# Mutations in a minibinder against ribosomal protein L7Ae

The target is ribosomal protein L7Ae from Bacillota.

Target sequence: MPNKKYLSMLGMARRAGKLSMGHDMALKAVMEHKTELVIFASDVSQRLVGEFDVAIEKSKHDVTVSIIPETINDIHRALGYKAGVITVDDINFSRRIKELINQEENEYGNKD

Starting binder sequence: ERIYRFEAEKALSALDTLAEDEENEPDPEAMSTLLGKYDEAIESGVEELIVEVPESLLEKVGKERFKELAQ

Predicted complex (target, then binder):
Amino acid sequence: MPNKKYLSMLGMARRAGKLSMGHDMALKAVMEHKTELVIFASDVSQRLVGEFDVAIEKSKHDVTVSIIPETINDIHRALGYKAGVITVDDINFSRRIKELINQEENEYGNKD
Amino acid sequence: ERIYRFEAEKALSALDTLAEDEENEPDPEAMSTLLGKYDEAIESGVEELIVEVPESLLEKVGKERFKELAQ
């Protein structure tokens, strides 16, 4: 199956060194104000998501949280490494990836 | 660098497509810069871009392929 567009753009951001992957590095990126986008795999715990919600509030910066339908294994297959949480640490990649995720949700959400 | 005239949304979509091609991947800093420029132009209501495209991107991707994707 072809990857969704946001997965391809995430792959490019990873190869550019613009992702923070896994709990400790992603949390550091949030607290150091390096990112405007946190992405969770679909199979992470709600406790992990809640931890980042608190951290984002404490950082006092506007950070978007997206939970994508891909599991950790799907992310590994698409990006070449395993992570349940990823931050995008470049504003231009962040903006485009946010929009691409939104486009995928709207295509499915328009069914009535 | 060469100067090209594109529709802004088609130019942005062309960059999305280039990100899919790992073999002919453009320079990541050039990609980030162009993403920002095109996104900013769209936010400002500019329908048509006149932009310089880095020669390093054109060498990797091919001038004709980029023009086709951005049309």

All structures and binding outcomes described here are computational predictions, and none has been measured experimentally.

## Helix 1 and the adjoining loop

The first variant carries Glu9Arg, in the binder's helix 1, and comes out ahead of the starting design in the prediction. Neither side chain holds a steady contact with the target. Elsewhere, binder Pro28 gains a contact with target Met12 while binder Glu25 loses one, and binder Glu22 gives up its salt bridge to target Arg15. These shifts do not clearly explain the gain. The variant becomes the baseline, on which further mutations are made.

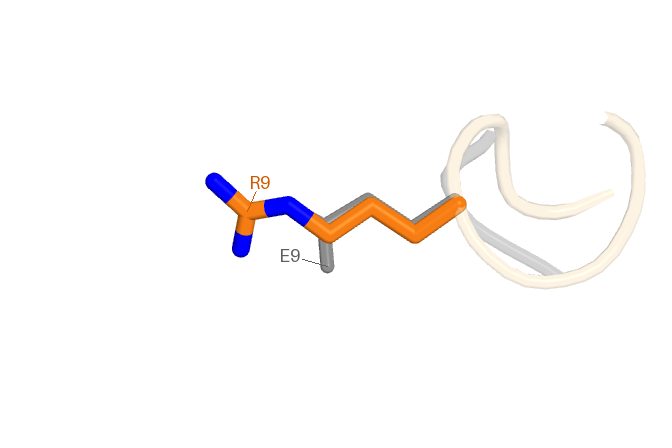
Glu9Arg, with the old side chain in gray and the new in orange; target residues, otherwise blue, are too distant to be drawn. These views use one predicted model apiece and draw its polar contacts as dashes; a bond that most other predictions lack is treated as absent in the text.

Glu20Ile in helix 1, together with Glu22Arg in the following loop, underperforms the baseline in silico. Binder Glu20 rests against target Ser8, which isoleucine only grazes, and position 22 has no lasting contact in either form. A salt bridge between binder Glu43 and target Arg95 also disappears. Either loss may contribute, and neither mutation is kept.

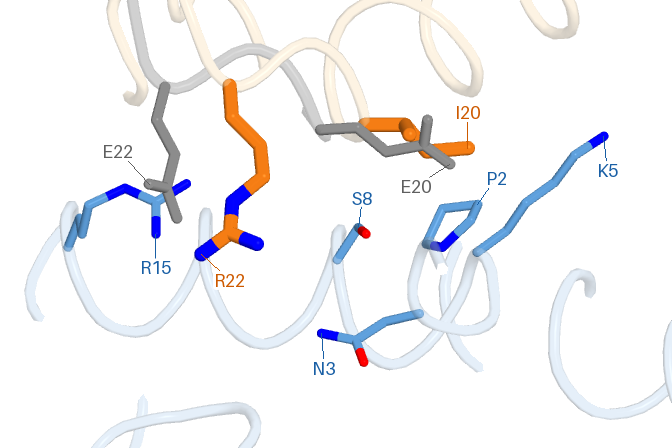
Glu20Ile and Glu22Arg, shown with target residues including Lys5, Ser8 and Arg15.

Asp16Asn, in helix 1, falls far behind in the prediction. The baseline aspartate forms a salt bridge with target Arg96 and lies against target Leu100, whereas the variant cannot be placed reliably on the target. Asparagine is nearly the same size but neutral, which suggests that the negative charge matters here.

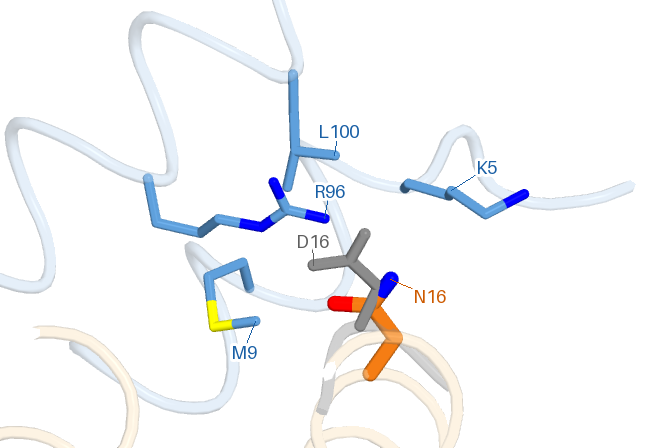
Asp16Asn, with target Lys5, Met9, Arg96 and Leu100.

Combining Leu15Phe in helix 1 with Pro26Tyr in the loop gives a variant that underperforms by a wide margin in silico. In the baseline, binder Leu15 just brushes target Met9 and binder Pro26 sits against target Met12. With the two aromatic residues, no trustworthy binding arrangement emerges. Added bulk or the loss of proline's rigidity could be responsible, but the mutations cannot be judged separately.

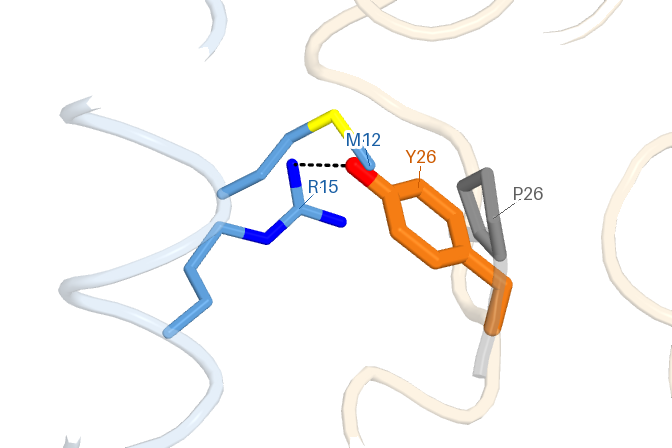
Pro26Tyr, with target Met12 and Arg15.

With Asp16Ser alone, the binder comes out far behind in the prediction. Its position on the target becomes uncertain, so no new contacts can be assigned. Serine is short and uncharged and cannot reproduce the salt bridge to target Arg96, a likely cause that it shares with asparagine.

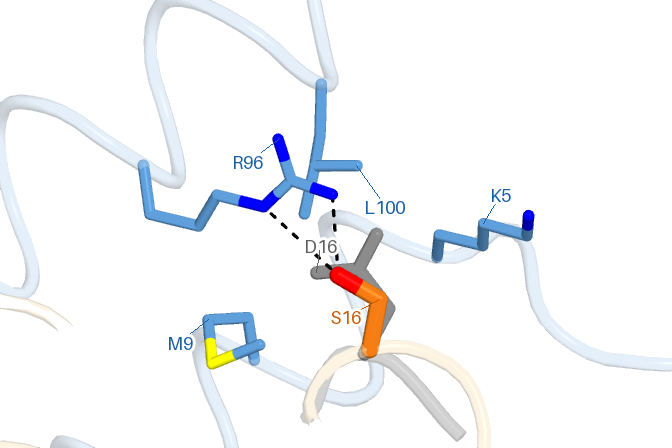
Asp16Ser, shown with Lys5, Met9, Arg96 and Leu100 of the target.

## The contact faces of helices 1 and 2

Ala19Leu in helix 1 and Gly36Gln in helix 2 together underperform in silico. Alanine fits against target Ser8 and Met9, while leucine meets Met9 and Met12. Glutamine makes fuller contact with target Asn92 than glycine does, and Asn92 also gains packing from binder Leu35 and a hydrogen bond from binder Asp39. However, binder Asp16 and Glu20 part from target Leu100 and Ser8 respectively, and binder Ser32 loses its hydrogen bond to target Asp90. The new contacts apparently do not repay these losses.

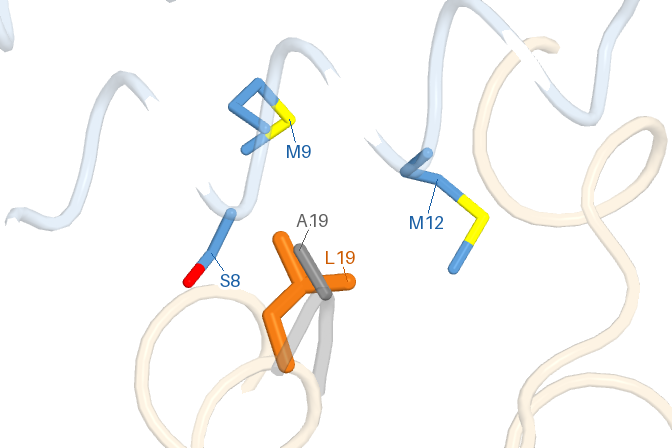
Ala19Leu, with target Ser8, Met9 and Met12.

The variant carrying Asp16Phe and Pro26Leu trails far behind in the prediction and yields no dependable complex. Phenylalanine cannot form the aspartate's salt bridge to target Arg96, and leucine replaces the rigid ring that lies on target Met12. The charge loss may be sufficient, given the single mutations at binder position 16, so the effect of leucine remains unknown.

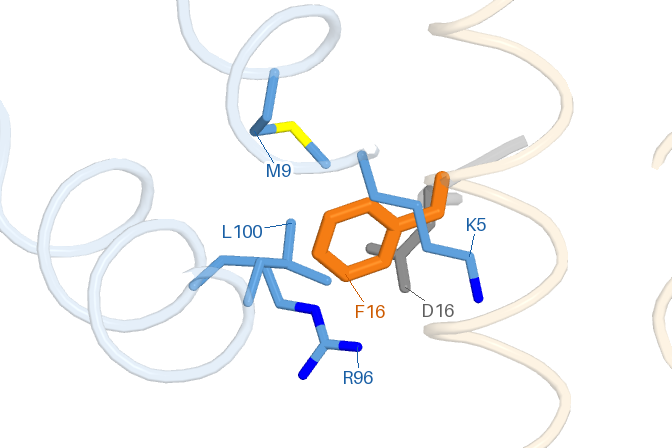
Asp16Phe, superimposed on the earlier design's pose, with target Lys5, Met9, Arg96 and Leu100.

Ala19Gly and Glu20Thr, neighbors in helix 1, underperform heavily in silico. Both original residues touch target Ser8, and the alanine also meets target Met9, but how the variant would sit on the target is unresolved. Glycine removes a packing methyl group, and both new residues favor helices less than those they replace, so this end of the helix may be destabilized.

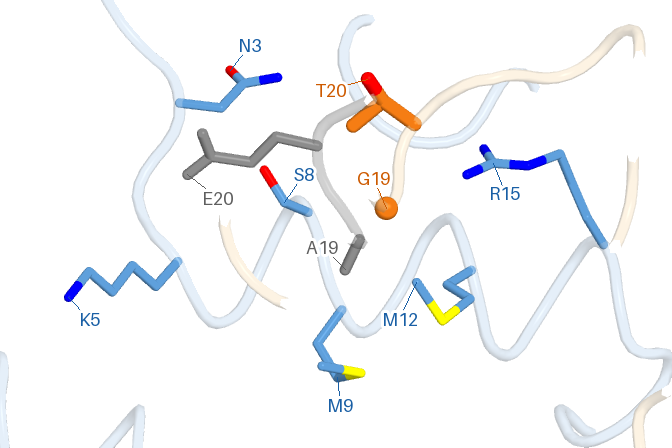
Ala19Gly and Glu20Thr, with target residues including Ser8, Met9 and Met12.

Asp16Tyr comes out behind in the prediction. Tyrosine trades the salt bridge for packing across target Lys5, Met9, Arg96 and Leu100, while binder Tyr38 leans on Arg96 and binder Asp39 pairs with its charge. Meanwhile, binder Ala19 and Leu35 lose target Met9, and binder Glu20 loses target Ser8. The ring seems to compensate only partly for the aspartate, and the baseline still carries Glu9Arg alone.

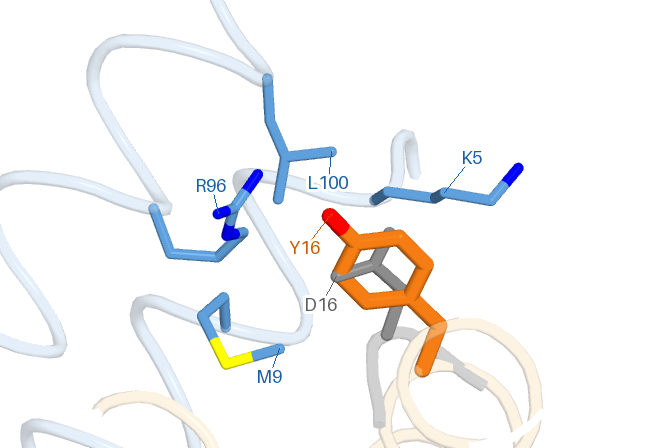
Asp16Tyr, with target Lys5, Met9, Arg96 and Leu100.

Glu20Ala in helix 1, paired with Glu29Asn in helix 2, outperforms the baseline in silico, and both mutations are carried forward. Alanine retains only a trace of the glutamate's contact with target Ser8. Asparagine just reaches target Ala16, where binder Glu29 has no stable partner. Such marginal contacts explain little; alanine's preference for helices or the reduced negative charge may help, but neither mutation is tested alone.

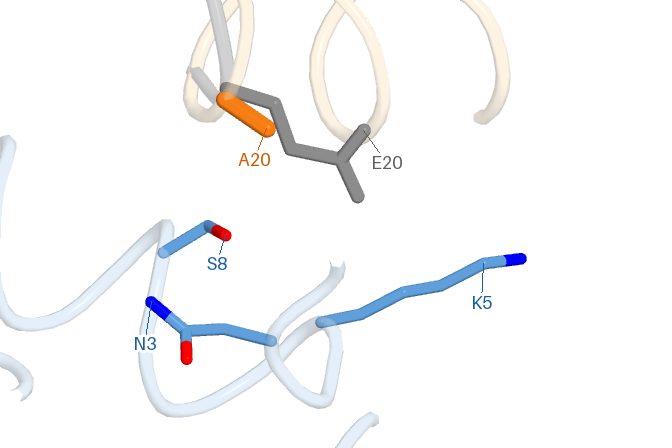
Glu20Ala, with target Asn3, Lys5 and Ser8.

## Helix 2 and its flanking loops

Ser44Glu in helix 2 and Val46Asp in the loop beyond it put the design ahead in the prediction, and both enter the baseline. Neither position engages the target steadily, before or after. The pair adds negative charge, which might suit a target rich in lysine and arginine at long range, but no direct contact accounts for the result.

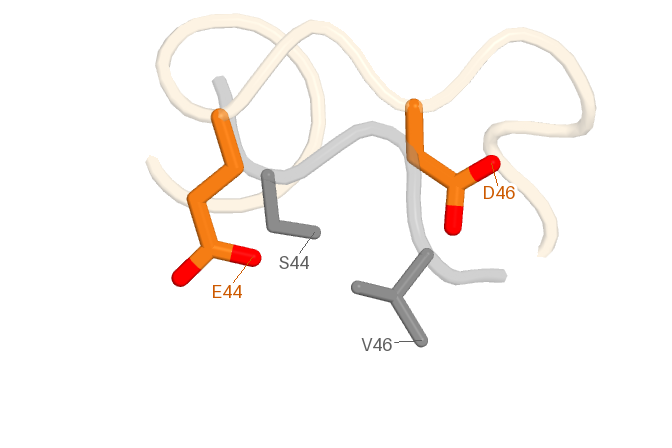
Ser44Glu and Val46Asp, with no target residue near enough to be drawn.

A variant with Pro26Ala in the loop before helix 2 and Glu43Lys within that helix underperforms in silico. Alanine gains a backbone hydrogen bond to target Arg15, but binder positions 26 and 28 both lose their packing against target Met12. At binder position 43, the salt bridge to target Arg95 gives way to two positive charges close together. Repulsion and lost hydrophobic contact are both plausible causes.

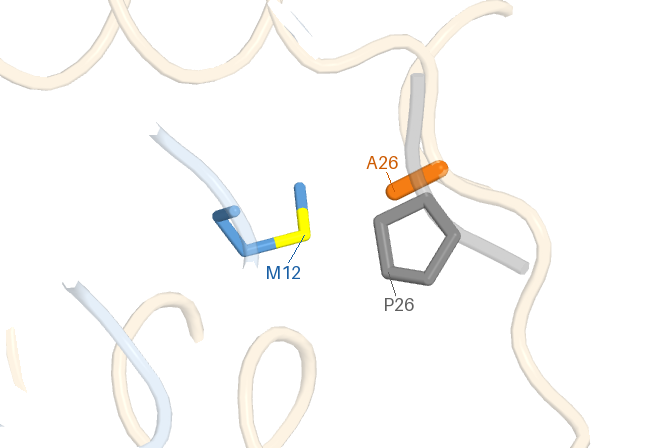
Pro26Ala, with target Met12.

Leu49Pro, in the loop after helix 2, comes out ahead in the prediction and is retained in the baseline. Neither leucine nor proline makes a persistent contact with the target, so the interface offers no explanation. Proline restricts the backbone and may favor a useful loop conformation.

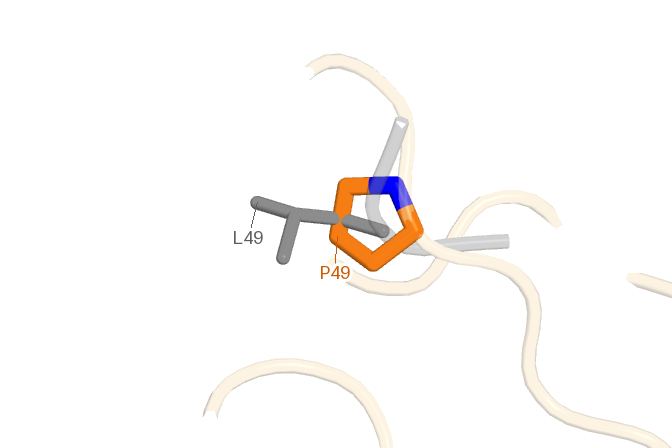
Leu49Pro, with no target residue within drawing distance.

## Around target Ser8, Met12 and Arg96

Ala20Thr underperforms the baseline by a large margin in silico. Both residues only skim target Ser8, but other contacts shift. Binder Ala19 loses target Ser8 and Met9, and binder Pro28 loses target Met12. In the binder's loop, Glu22 regains its salt bridge to target Arg15 and Glu25 returns to target Met12. Threonine, branched next to the backbone, may disturb the helix and exchange close packing for less useful loop contacts.

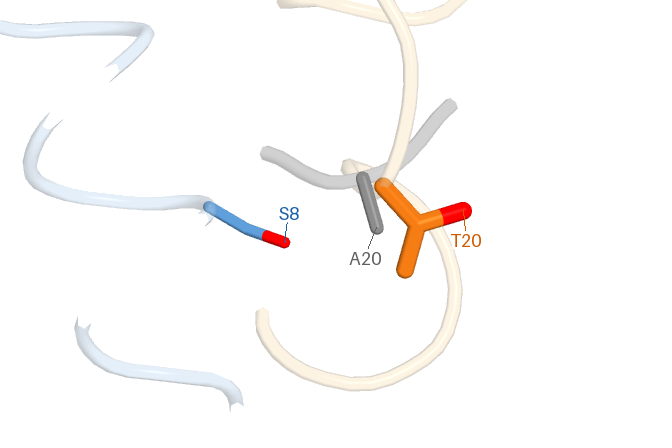
Ala20Thr, with target Ser8.

Asp16Tyr, now joined by Asp27Met in the loop, lands far behind in the prediction. Tyrosine again spreads over target Lys5, Met9, Arg96 and Leu100 in place of the salt bridge, and binder Tyr38 and Asp39 again engage Arg96. Binder Leu12 loses that arginine, and binder Ala19 loses target Ser8 and Met9. The new methionine lacks even binder Asp27's faint contact with target Met12. The deficit exceeds that of tyrosine alone, but the baseline has also changed, so methionine is not necessarily the reason.

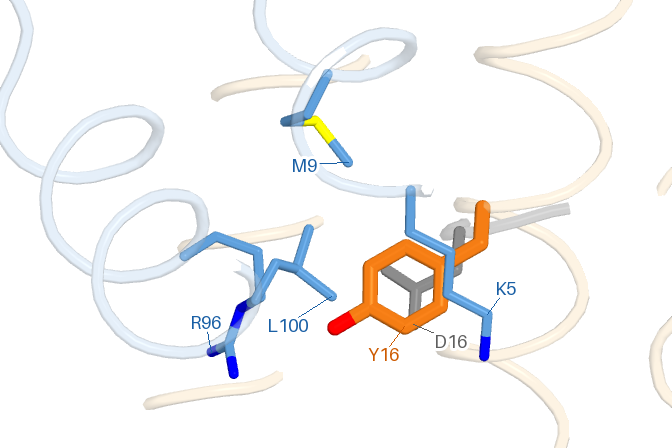
Asp16Tyr, shown with Lys5, Met9, Arg96 and Leu100 of the target.

Pro28Met, at the start of helix 2, underperforms severely in silico. Methionine touches the same target residues as proline, namely Met12, Arg15 and Ala16, while binder Ala19 shifts from target Ser8 to Met12. These small changes hardly explain so large a loss. Proline often suits the first turn of a helix, and its compact ring may set a geometry that a flexible chain cannot hold.

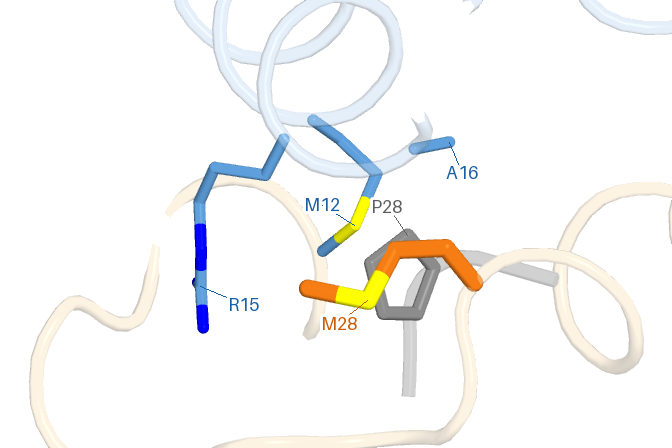
Pro28Met, with target Met12, Arg15 and Ala16.

Asp16Asn combined with Ser32Lys in helix 2 comes out far behind in the prediction. Asparagine makes only glancing contacts, and the salt bridge to target Arg96 passes to binder Asp39. Serine's hydrogen bonds to target Asp90 and Asn92 are lost; lysine instead forms a salt bridge with Asp90, keeps contact with target Phe93 and reaches target Lys18. The new salt bridges do not rescue the variant, though the lysine's own effect is unclear because Asp16Asn is already very costly alone.

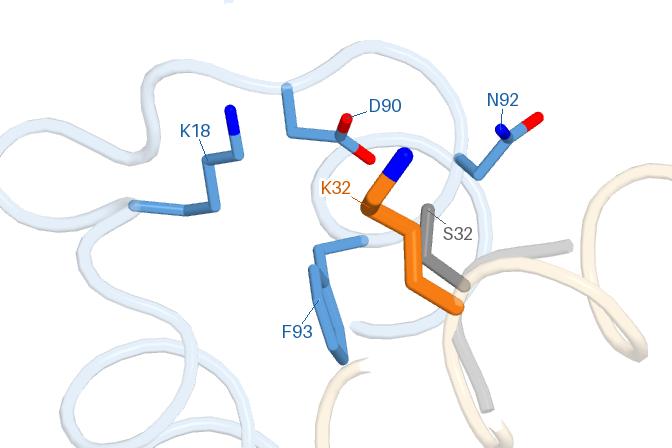
Ser32Lys, with target Lys18, Asp90, Asn92 and Phe93.

Asp16Ser and Ala19Leu together greatly underperform the baseline in silico. Leucine keeps the alanine's contacts with target Ser8 and Met9 and adds Met12, but serine has no steady hold on the target. The extra hydrophobic contact appears unable to replace the salt bridge to target Arg96.

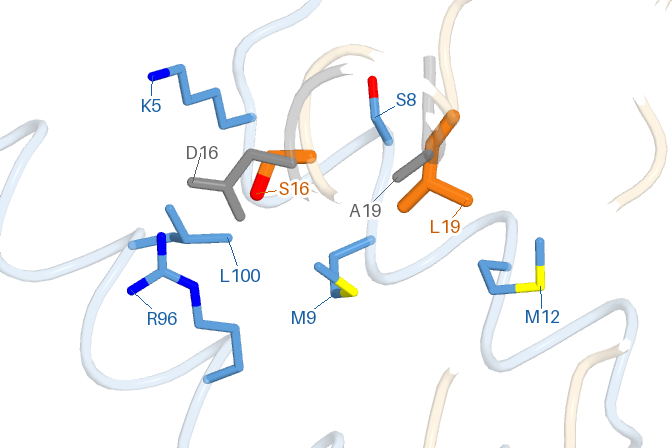
Asp16Ser and Ala19Leu, with target residues including Ser8, Met9, Met12 and Arg96.

With Leu12Asp in helix 1 and Glu25Gln in the loop, the design falls far behind in the prediction. Leucine's packing against target Arg96 becomes a salt bridge, and binder Asp39 forms another to the same arginine, but the new aspartate also lies near the negative charge of target Glu99. Glutamine turns a slight contact with target Arg15 into packing and a hydrogen bond. Repulsion and the loss of a hydrophobic side chain may outweigh these gains, although neither mutation is isolated.

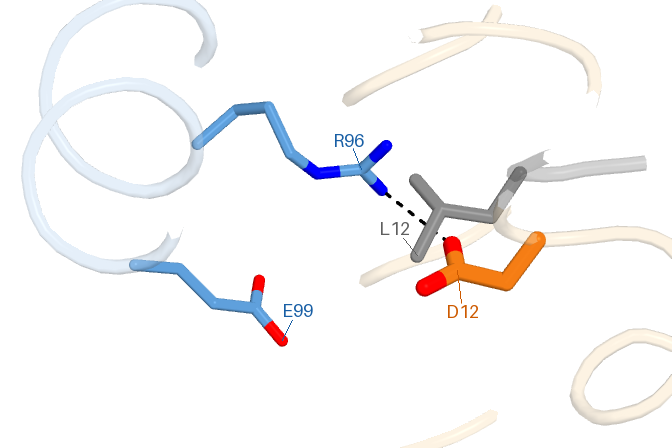
Leu12Asp, with target Arg96 and Glu99.

## The interface as a whole

The best design carries Glu9Arg, Glu20Ala, Glu29Asn, Ser44Glu, Val46Asp and Leu49Pro. It far outperforms the starting design in silico, and its interface is predicted with confidence.

Final binder sequence: ERIYRFEARKALSALDTLAADEENEPDPNAMSTLLGKYDEAIEEGDEEPIVEVPESLLEKVGKERFKELAQ

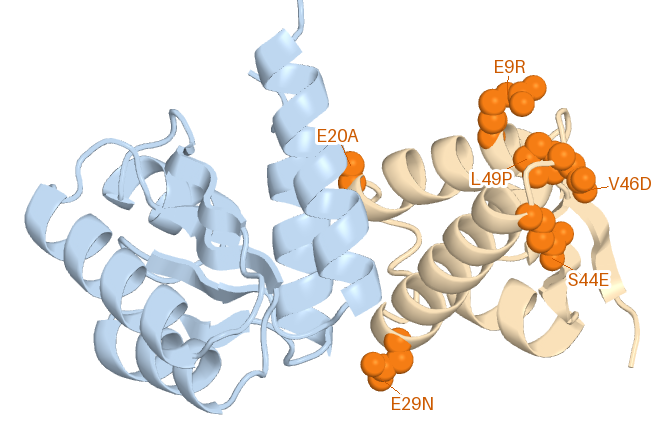
The final complex, with the target in pale blue, the binder in pale orange and side chains that differ from the start as orange spheres.

The predictions favor a binder that meets target Arg96 with both charge and hydrophobic packing, through a salt bridge from binder Asp16 and contacts from binder Leu12 and Leu35. The evidence is strongest for the aspartate, since asparagine, serine and tyrosine each fall behind as single mutations. Compact nonpolar residues suit the target's N-terminal helix. Binder Ala19 lies against target Ser8 and Met9, binder Pro26 and Pro28 cover target Met12, and binder Met31 spans target Met12 and Phe93. On the polar side, binder Ser32 hydrogen-bonds to target Asp90 and Asn92, and binder Glu43 pairs with target Arg95. Binder positions 12, 19, 26, 32 and 43 are changed only in double mutants, and 31 and 35 never, so their preferences are less certain.

The predictions disfavor removing the charge at binder position 16, threonine in place of Ala20 and methionine in place of Pro28, and probably also like charges beside target Arg95 or Glu99. Added contacts are a poor guide to predicted binding here. Every retained mutation lies at the rim of the interface or away from it, and leaves the central side chains unchanged.